The target is a DUF5615 domain-containing protein from Bryobacterales.

Target sequence: MLTLLDENLPHSLRRLLKGHDVRTAAYQGWAGLTNGALLKAAEDAGFEVIVTADRGIRYQQNRRNSRVALIVLSDNDESVITSNADAILAAMRMAQPGAIVWVDLTE

Starting nanobody binder, numbered sequentially along the chain: QVQLVESGGGLVQTGGSLRLSCAASGRTSSIALMGWFRQAPGKEREFVSSILWKSRVTFYANSVKGRFTISRDNAKNTVYLQMNSLKAEDTAVYYCAAGTRLPSYGPPNDDDLYWGQGTQVTVSS

The two are predicted to dock like this:
């Protein structure tokens, strides 16, 4: 899947999420987009999934009729995220178009 | 090779609680994840919650986050779904599912998932 990593996620996920085309918001020139602007940009560019640690309501409020799936991680620590790449892959498999899947990482 | 038996469904009033159980038997040593899906009349089966067997990382659909809790019992090869603050919209047949390997990407194929027979949950006002 064409997958967007939100700004503060470890860039090493690009390699760890095998079999997916993973790009960062910074590489797309979208660093700092808020209030649904990131979601809209991702939709327009054909992204299928956004991975984020931003548990704020902002993404949820702006998702009406979006086909982009959202994977929300409970922890933003780099070592926790990278040691759980398999959990992120499992969430991506379970995500239906437009779904929000919450991943409750250990620690 | 894996058989799944659900239990704990029933009729409950809005705001109530139920606890679903799913016991796995057969070749259970190969289980990598277990979870729950549900299907309401006239709707497609939708993901509810799952748990990775080894790491115990848990996953929740947005519609149930904060109200449902998935857990497992290592000794019994059993997964539980504690359902609190039930709403009419939670009325569905709940299916237990088990996967024997972690997928790398893409949609699950039928060889990767085993399904239970389902248990009815009905939430009335």
């Amino acid at each position: 899947m064409l997958t967007l990593l939100d700004e503060n996620l470890p860039h090493s996920l690009r390699r760890l999420l095998k079999g997916h085309d993973v790009r960062t918001a910074a590489y797309q020139g979208w660093a700092g987009l808020t209030n649904g602007a990131l979601l809209k940009a991702a939709e327009d560019a054909g992204f299928e999934v956004i991975v984020t640690a931003d548990r704020g309501i902002r993404y949820q409020q702006n998702r009406r009729n979006s086909r982009v799936a959202l994977i929300v991680l409970s922890d933003n620590d780099e070592s926790v995220i990278t040691s759980n790449a398999d959990a992120i892959l499992a969430a991506m498999r379970m995500a239906q178009p437009g779904a929000i899947v919450w991943v409750d990482l250990t620690e | 090779q894996v058989q799944l038996v659900e239990s704990g469904g029933g009729l409950v009033q809005t705001g109530g609680s139920l606890r679903l159980s799913c016991a796995a038997s057969g070749r259970t040593s190969s289980i990598a994840l277990m979870g729950w899906f549900r299907q309401a009349p006239g709707k497609e089966r939708e993901f509810v919650s799952s748990i990775l067997w080894k790491s115990r990382v848990t996953f929740y659909a947005n519609s149930v986050k904060g109200r449902f809790t998935i857990s497992r019992d290592n000794a019994k090869n059993t997964v539980y779904l504690q359902m609190n603050s039930l709403k009419a919209e939670d009325t569905a047949v709940y299916y237990c599912a088990a996967g024997t390997r972690l997928p790398s990407y893409g949609p699950p194929n039928d060889d990767d998932l085993y399904w239970g027979q389902g248990t009815q949950v009905t939430v009335s006002s």

Every structure and binding outcome here is computed, not measured.

If we make p.Ser50Thr/p.Asp112Asn in the binder, do we lose affinity? Yes, predicted affinity falls, so the starting design remains the current lead. Residue 50 in CDR2 only grazes target Met94 either way. Asp112 in CDR3, however, forms a salt bridge with target Arg93 that neutral Asn cannot, a plausible cause of the drop.

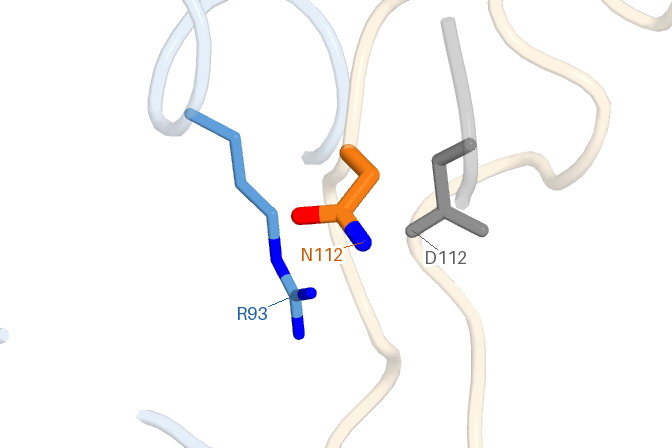
Binder p.Asp112Asn beside target Arg93, with the old side chain gray, the new one orange and target residues blue. In every panel, a dashed line is a polar contact in that particular model; the discussion ignores those that don't recur across predictions.

Is binding lower or higher after p.Ser55Lys/p.Gly106Asp/p.Pro107His? Higher, by prediction, and this mutant becomes the current lead. Ser55 in CDR2 hardly reaches the target, whereas long, positive Lys forms a salt bridge with target Asp86 and hydrogen bonds to Asn84 and the Ser83 backbone. The new CDR3 residues make no lasting contact, so Lys55 is the likeliest contributor, though it is not tested alone.

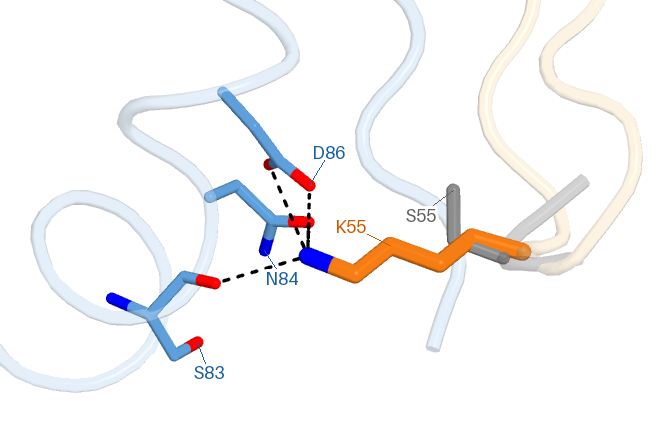
Binder p.Ser55Lys with target Ser83, Asn84 and Asp86.

Does p.Lys55Tyr/p.Val57Met/p.Thr58Arg/p.Phe59Tyr impair binding? Yes, predicted binding is severely impaired, and no reliable pose emerges. These CDR2 mutations remove the charge facing target Asp86 and add a hydroxyl to Phe59, which lies against a nonpolar target patch of Ala87, Ala90, Ala91, Met94, Val101 and Val103. Either could hurt, as could the larger residues at 57 and 58.

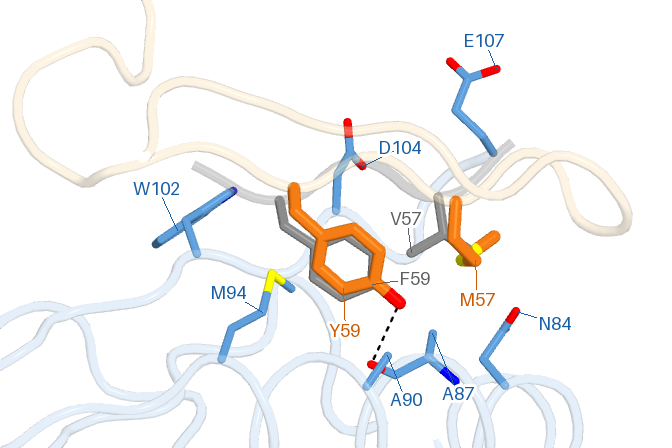
Binder p.Phe59Tyr and p.Val57Met near target Asn84, Ala87, Ala90, Met94, Trp102 and Asp104.

Honestly, is p.Tyr105Asp/p.Asn109Ile/p.Asp110Glu bad news for binding? No, the prediction is about neutral, and the current lead stays. In CDR3, residue 105 trades packing against target Lys18 for a backbone hydrogen bond to Arg93. Ile109 settles against target Arg93 and Met94, while Glu110 has no stable partner. Gains and losses may cancel.

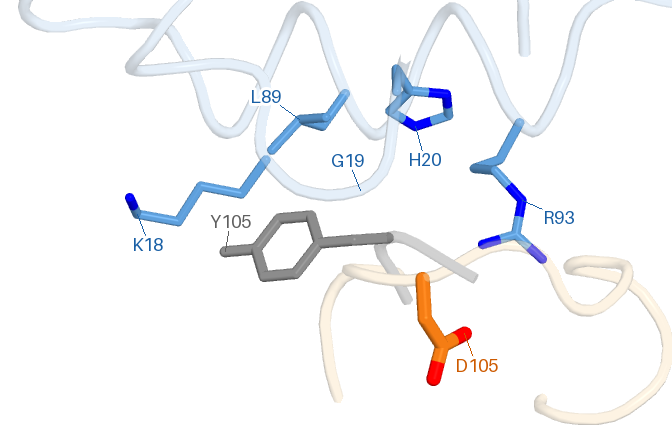
Binder p.Tyr105Asp with target Lys18, Gly19, His20, Leu89 and Arg93.

If we make p.Leu33Ile/p.Lys55Gly/p.Tyr105Leu, do we lose affinity? Yes, modelled affinity falls. Ile33 in CDR1 gains packing against target Met94, but Leu105 only brushes target Lys18, and Gly55 has no side chain to reach target Ser83, Asn84 or Asp86. Losing that polar anchor is the most natural explanation.

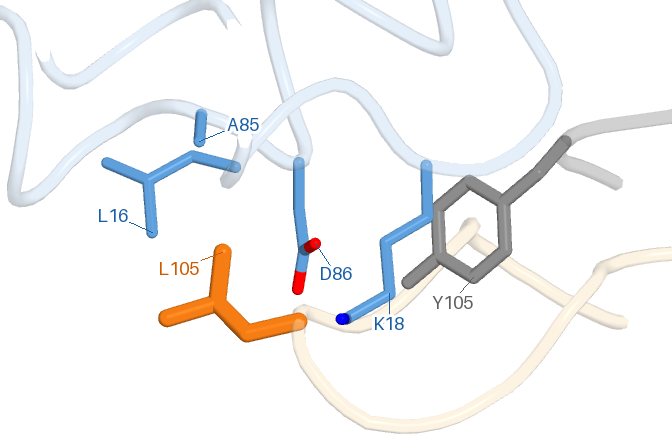
Binder p.Tyr105Leu near target Leu16, Lys18, Ala85 and Asp86, with the old binder laid onto the new pose.

Is binding lower or higher after p.Thr58Lys/p.Pro103Thr? It is predicted to be higher, and both mutations enter the current lead. Residue 58 pairs backbone to backbone with target Asp104 before and after. Thr103 in CDR3 gives up proline's packing against target Ala90 and Arg93, while binder Leu33 gains contact with target Met94. A positive charge near target Asp104 might help, but no salt bridge appears, and the contacts leave the gain largely unexplained.

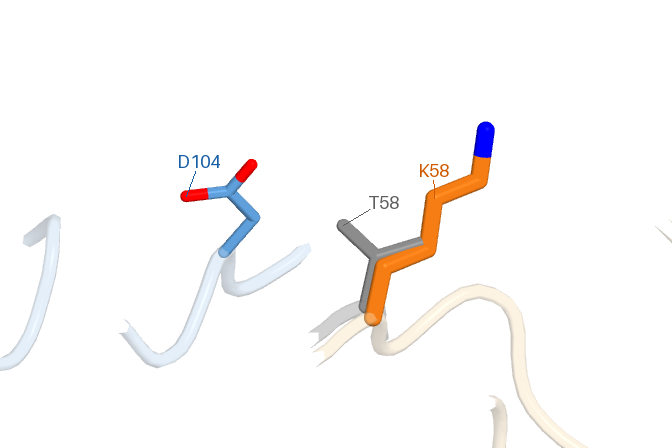
Binder p.Thr58Lys beside target Asp104.

Does p.Leu33Val/p.Gly99Ile/p.Arg101Thr impair binding? No, computed binding is essentially intact, and the current lead is unchanged. Shorter Val33 lets go of target Met94, while Ile99 in CDR3 adds packing against target Arg93, perhaps compensating. Thr101 preserves the backbone hydrogen bond to target Arg93, so that bond does not require arginine.

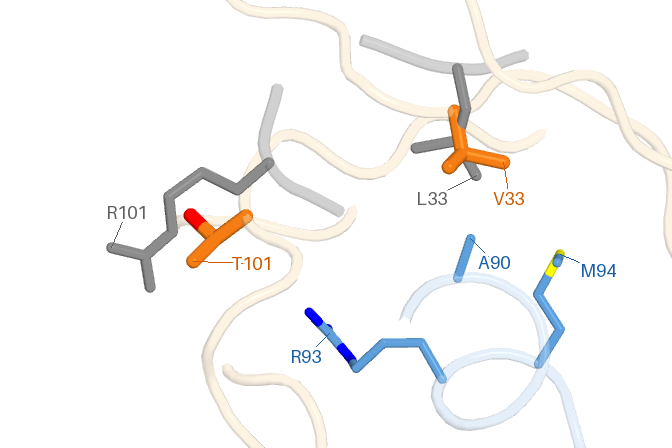
Binder p.Leu33Val and p.Arg101Thr with target Ala90, Arg93 and Met94.

Is p.Lys55Asn/p.Arg56Gly/p.Asp106Gly bad news for binding? Yes, predicted binding suffers badly. Asn55 is polar but short and uncharged, merely grazing target Asn84 and losing the bridge to Asp86. Residues 56 and 106 have little contact to lose, but binder Arg101 also drops its backbone bond to target Arg93. Polarity alone seems insufficient at 55.

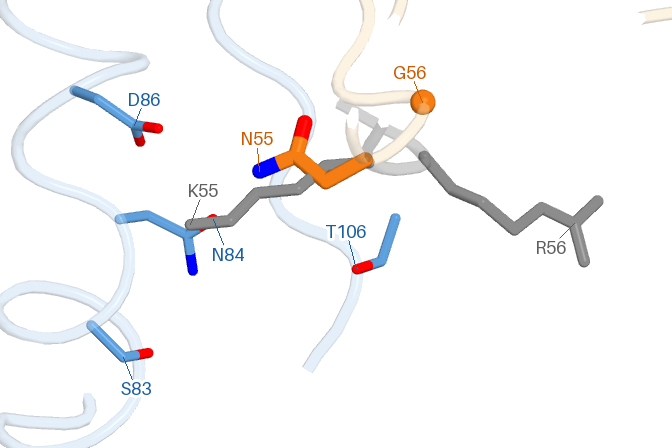
Binder p.Lys55Asn and p.Arg56Gly with target Ser83, Asn84, Asp86 and Thr106.

If we make p.Leu33Ile/p.Lys55Leu/p.Lys58Ser, do we lose affinity? Yes, predicted affinity falls steeply, with no dependable pose. Leucine at 55 can offer neither charge nor side-chain hydrogen bonds to the polar site around target Asp86. That fits the earlier replacements of Lys55, although the other two mutations may contribute.

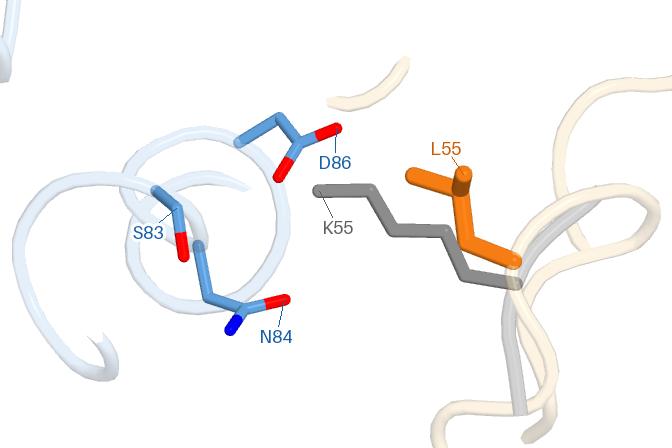
Binder p.Lys55Leu with target Ser83, Asn84 and Asp86, the mutant laid onto the earlier design's pose.

Is binding lower or higher after p.Leu33Pro/p.Lys58Asn/p.Arg101Gln/p.Tyr105Phe? Much lower, in the model. Asn58 keeps the backbone pairing with target Asp104, but Pro33 leaves target Met94, Gln101 loses the bond to target Arg93, and Phe105 moves from target Gly19 to Met94. The binder's framework residues Arg45 and Phe47 also lose backbone bonds to target Gln96, suggesting a wider shift in fit.

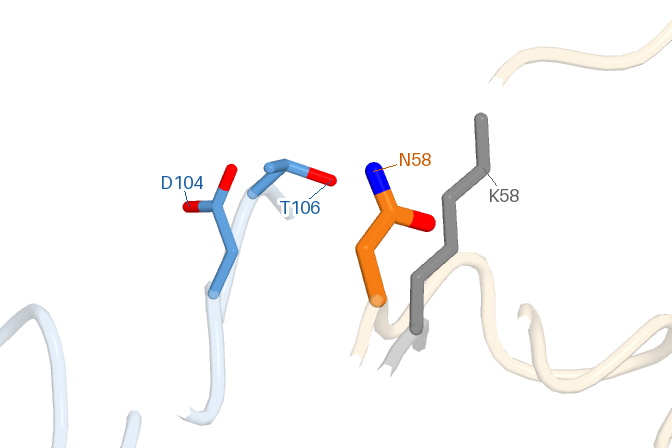
Binder p.Lys58Asn with target Asp104 and Thr106.

Does p.Leu33Phe/p.Trp53Leu/p.Lys58Thr/p.Tyr105Leu impair binding? Yes, heavily, according to the prediction. Phe33 rests against target Arg93 and Met94, Thr58 still pairs with target Asp104, and Leu105 meets target Lys18 instead of Gly19. Residue 53 has no steady contact either way. Binder Phe59 slips off target Ala90, but these changes do not account well for so large a loss.

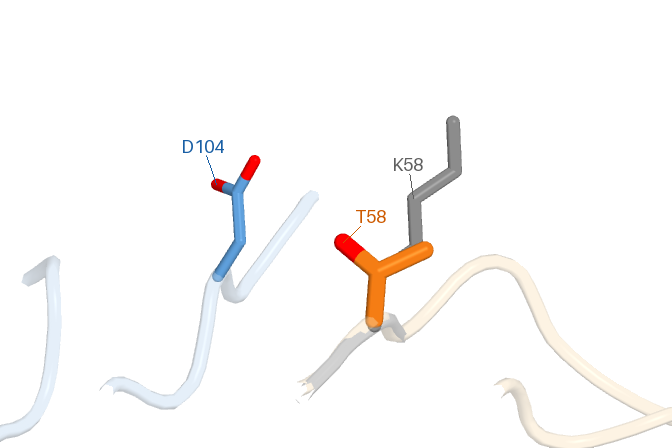
Binder p.Lys58Thr beside target Asp104.

Is p.Leu33Glu/p.Phe59Trp/p.Asp112Leu bad news for binding? Yes, predicted binding suffers greatly, and no trustworthy pose is found. Glu33 brings charge to a position beside nonpolar target Met94, Trp59 puts a larger ring at the alanine and valine patch, and Leu112 removes an acid near target Arg93. Any of these could be responsible.

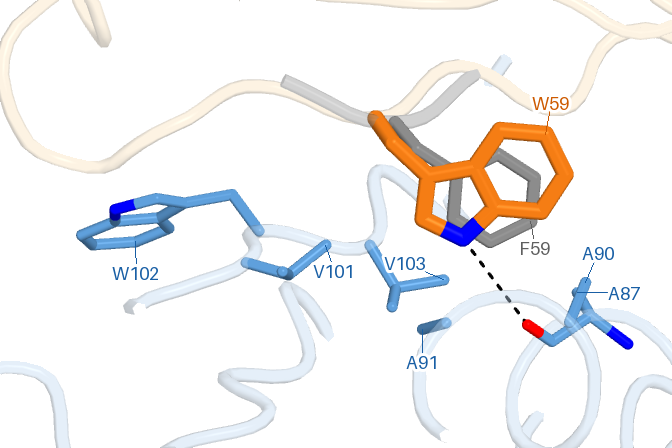
Binder p.Phe59Trp with target Ala87, Ala90, Ala91, Val101, Trp102 and Val103.

If we make p.Phe59Trp/p.Arg101Lys, do we lose affinity? Yes, computed affinity drops sharply. Trp59 keeps phenylalanine's packing and even hydrogen bonds to the backbone of target Ala87. Yet binder Lys55 loses its bridge to target Asp86, Phe47 its bond to target Gln96, and residue 101 its bond to target Arg93. The bulkier ring may push neighbouring contacts apart, though its effect cannot be separated from that of Lys101.

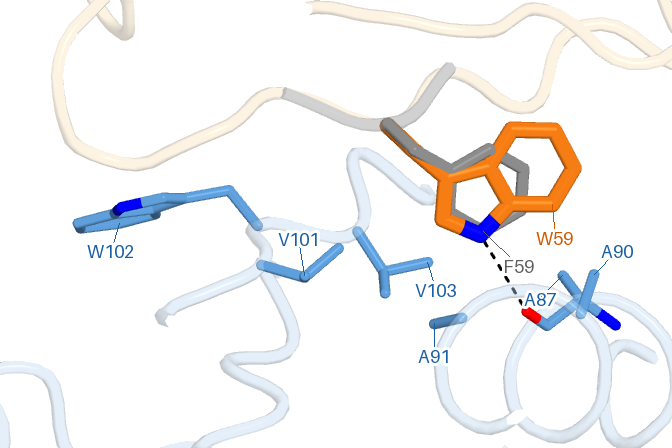
Binder p.Phe59Trp against target Ala87, Ala90, Ala91, Val101, Trp102 and Val103.

Is binding lower or higher after p.Phe59Met/p.Pro108Leu? Neither, as predicted binding is essentially the same, and the current lead stays. Flexible, nonpolar Met59 covers target Ala90, Ala91 and Val103, though it gives up Ala87 and Val101. Residue 108 has no steady contact before or after. The patch apparently does not need an aromatic ring.

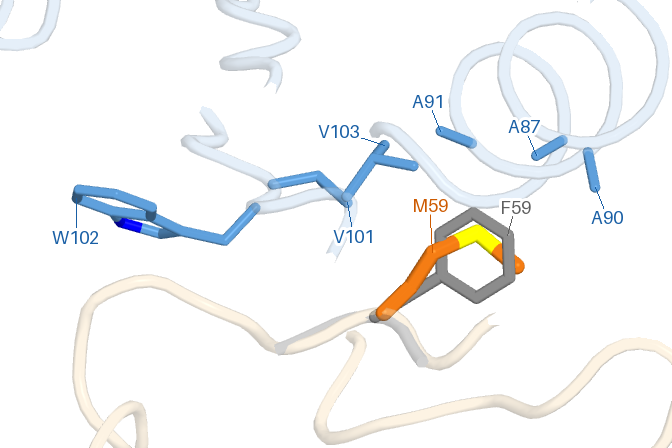
Binder p.Phe59Met with target Ala87, Ala90, Ala91, Val101, Trp102 and Val103.

Does p.Phe59Tyr/p.Arg101Trp/p.Leu102Asp/p.Asp112Glu impair binding? Yes, modelled binding is greatly impaired. Tyr59 stays on the patch and hydrogen bonds to the backbone of target Ala87, but the three CDR3 replacements make no lasting contact. The backbone bond to target Arg93 goes, as does binder Leu102's packing against target Asp86, where a second aspartate would probably be repelled.

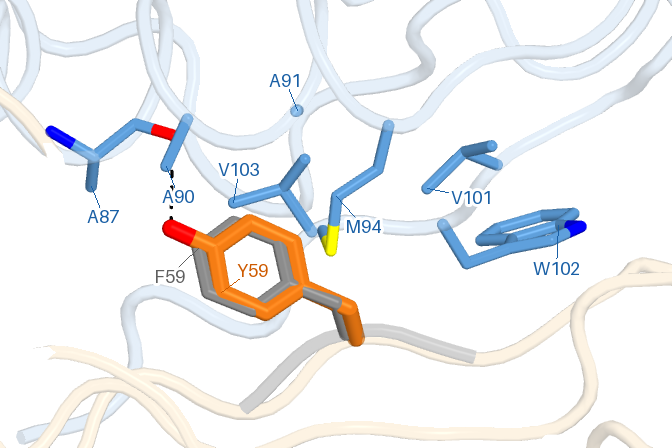
Binder p.Phe59Tyr with target Ala87, Ala90, Ala91, Met94, Val101, Trp102 and Val103.

Frankly, is p.Lys58Ser/p.Thr103Ser/p.Asp112Tyr bad news for binding? Yes, binding is expected to suffer. Ser58 retains the pairing with target Asp104 and Ser103 gains packing against target Arg93, but Tyr112 only skims target Met94. The framework bonds to target Gln96 disappear, along with binder Leu33's contact with target Met94. Those indirect losses may matter, as may the charges removed.

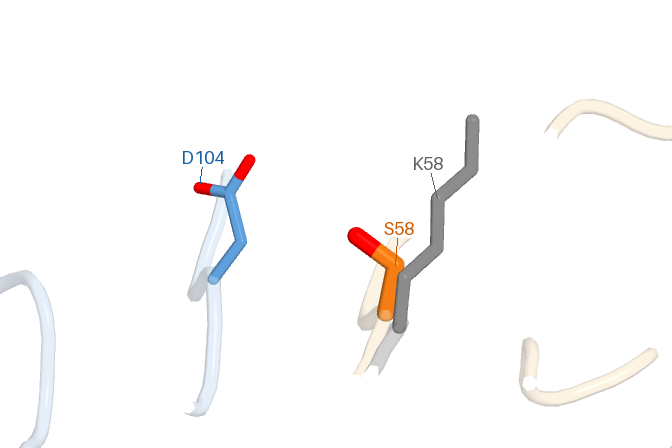
Binder p.Lys58Ser beside target Asp104.

If we make p.Leu33Ile/p.Phe59Met/p.Gly99Ile/p.Asp111Gly, do we lose affinity? No, we gain predicted affinity, and this mutant becomes the current lead. Ile33 meets target Ala90, while Ile99 covers target Arg93 and Met94, which glycine does not. Met59 holds most of the nonpolar patch, and residue 111 still has no stable partner. Binder Asp112 bridges to target Arg93 again, although Lys55 loses its bond to target Asn84. Met59 and Ile99 each appear in an earlier neutral mutant, so the benefit may depend on the combination.

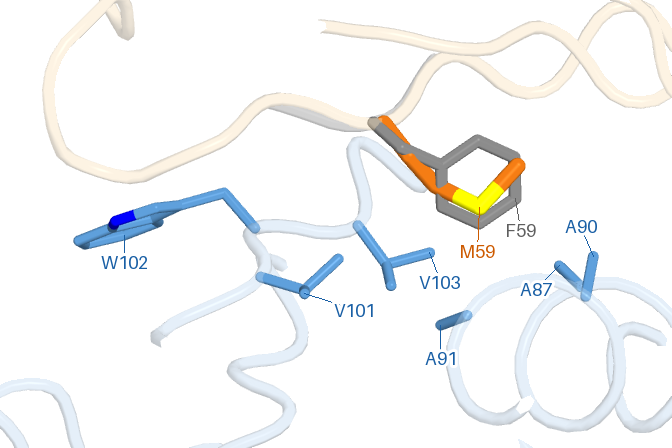
Binder p.Phe59Met against target Ala87, Ala90, Ala91, Val101, Trp102 and Val103.

This last mutant is the best overall, with a confidently modelled interface and far better predicted binding than the start.

Final sequence: QVQLVESGGGLVQTGGSLRLSCAASGRTSSIAIMGWFRQAPGKEREFVSSILWKKRVKMYANSVKGRFTISRDNAKNTVYLQMNSLKAEDTAVYYCAAITRLTSYDHPNDGDLYWGQGTQVTVSS

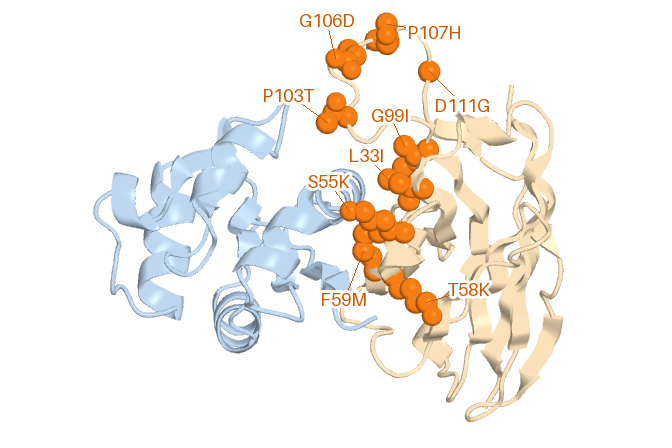
The whole final complex, with the target pale blue, the binder pale orange and side chains that differ from the start as orange spheres.

The predictions favor a binder that pairs its backbone at 58, 60 and 62 with the target strand at Asp104, Trp102 and Ile100, and keeps the framework bonds from 45 and 47 to target Gln96. Lysine is the preferred side chain at binder 58, for reasons the contacts leave open. At binder 55, they favor lysine reaching target Asp86, since every mutant that replaces it fares worse.

Against the target's nonpolar face, they favor methionine or phenylalanine at binder 59, isoleucine at 33 and 99, and leucine at 102. Around target Arg93, they favor aspartate at binder 112 and a residue at 101 that preserves the backbone bond, as arginine and threonine do.

They disfavor uncharged residues at binder 55, tyrosine or tryptophan at 59, proline, glutamate or phenylalanine at 33, and replacing Asp112. Each of these is tested only alongside other mutations, so the recurring patterns deserve more weight than any single result.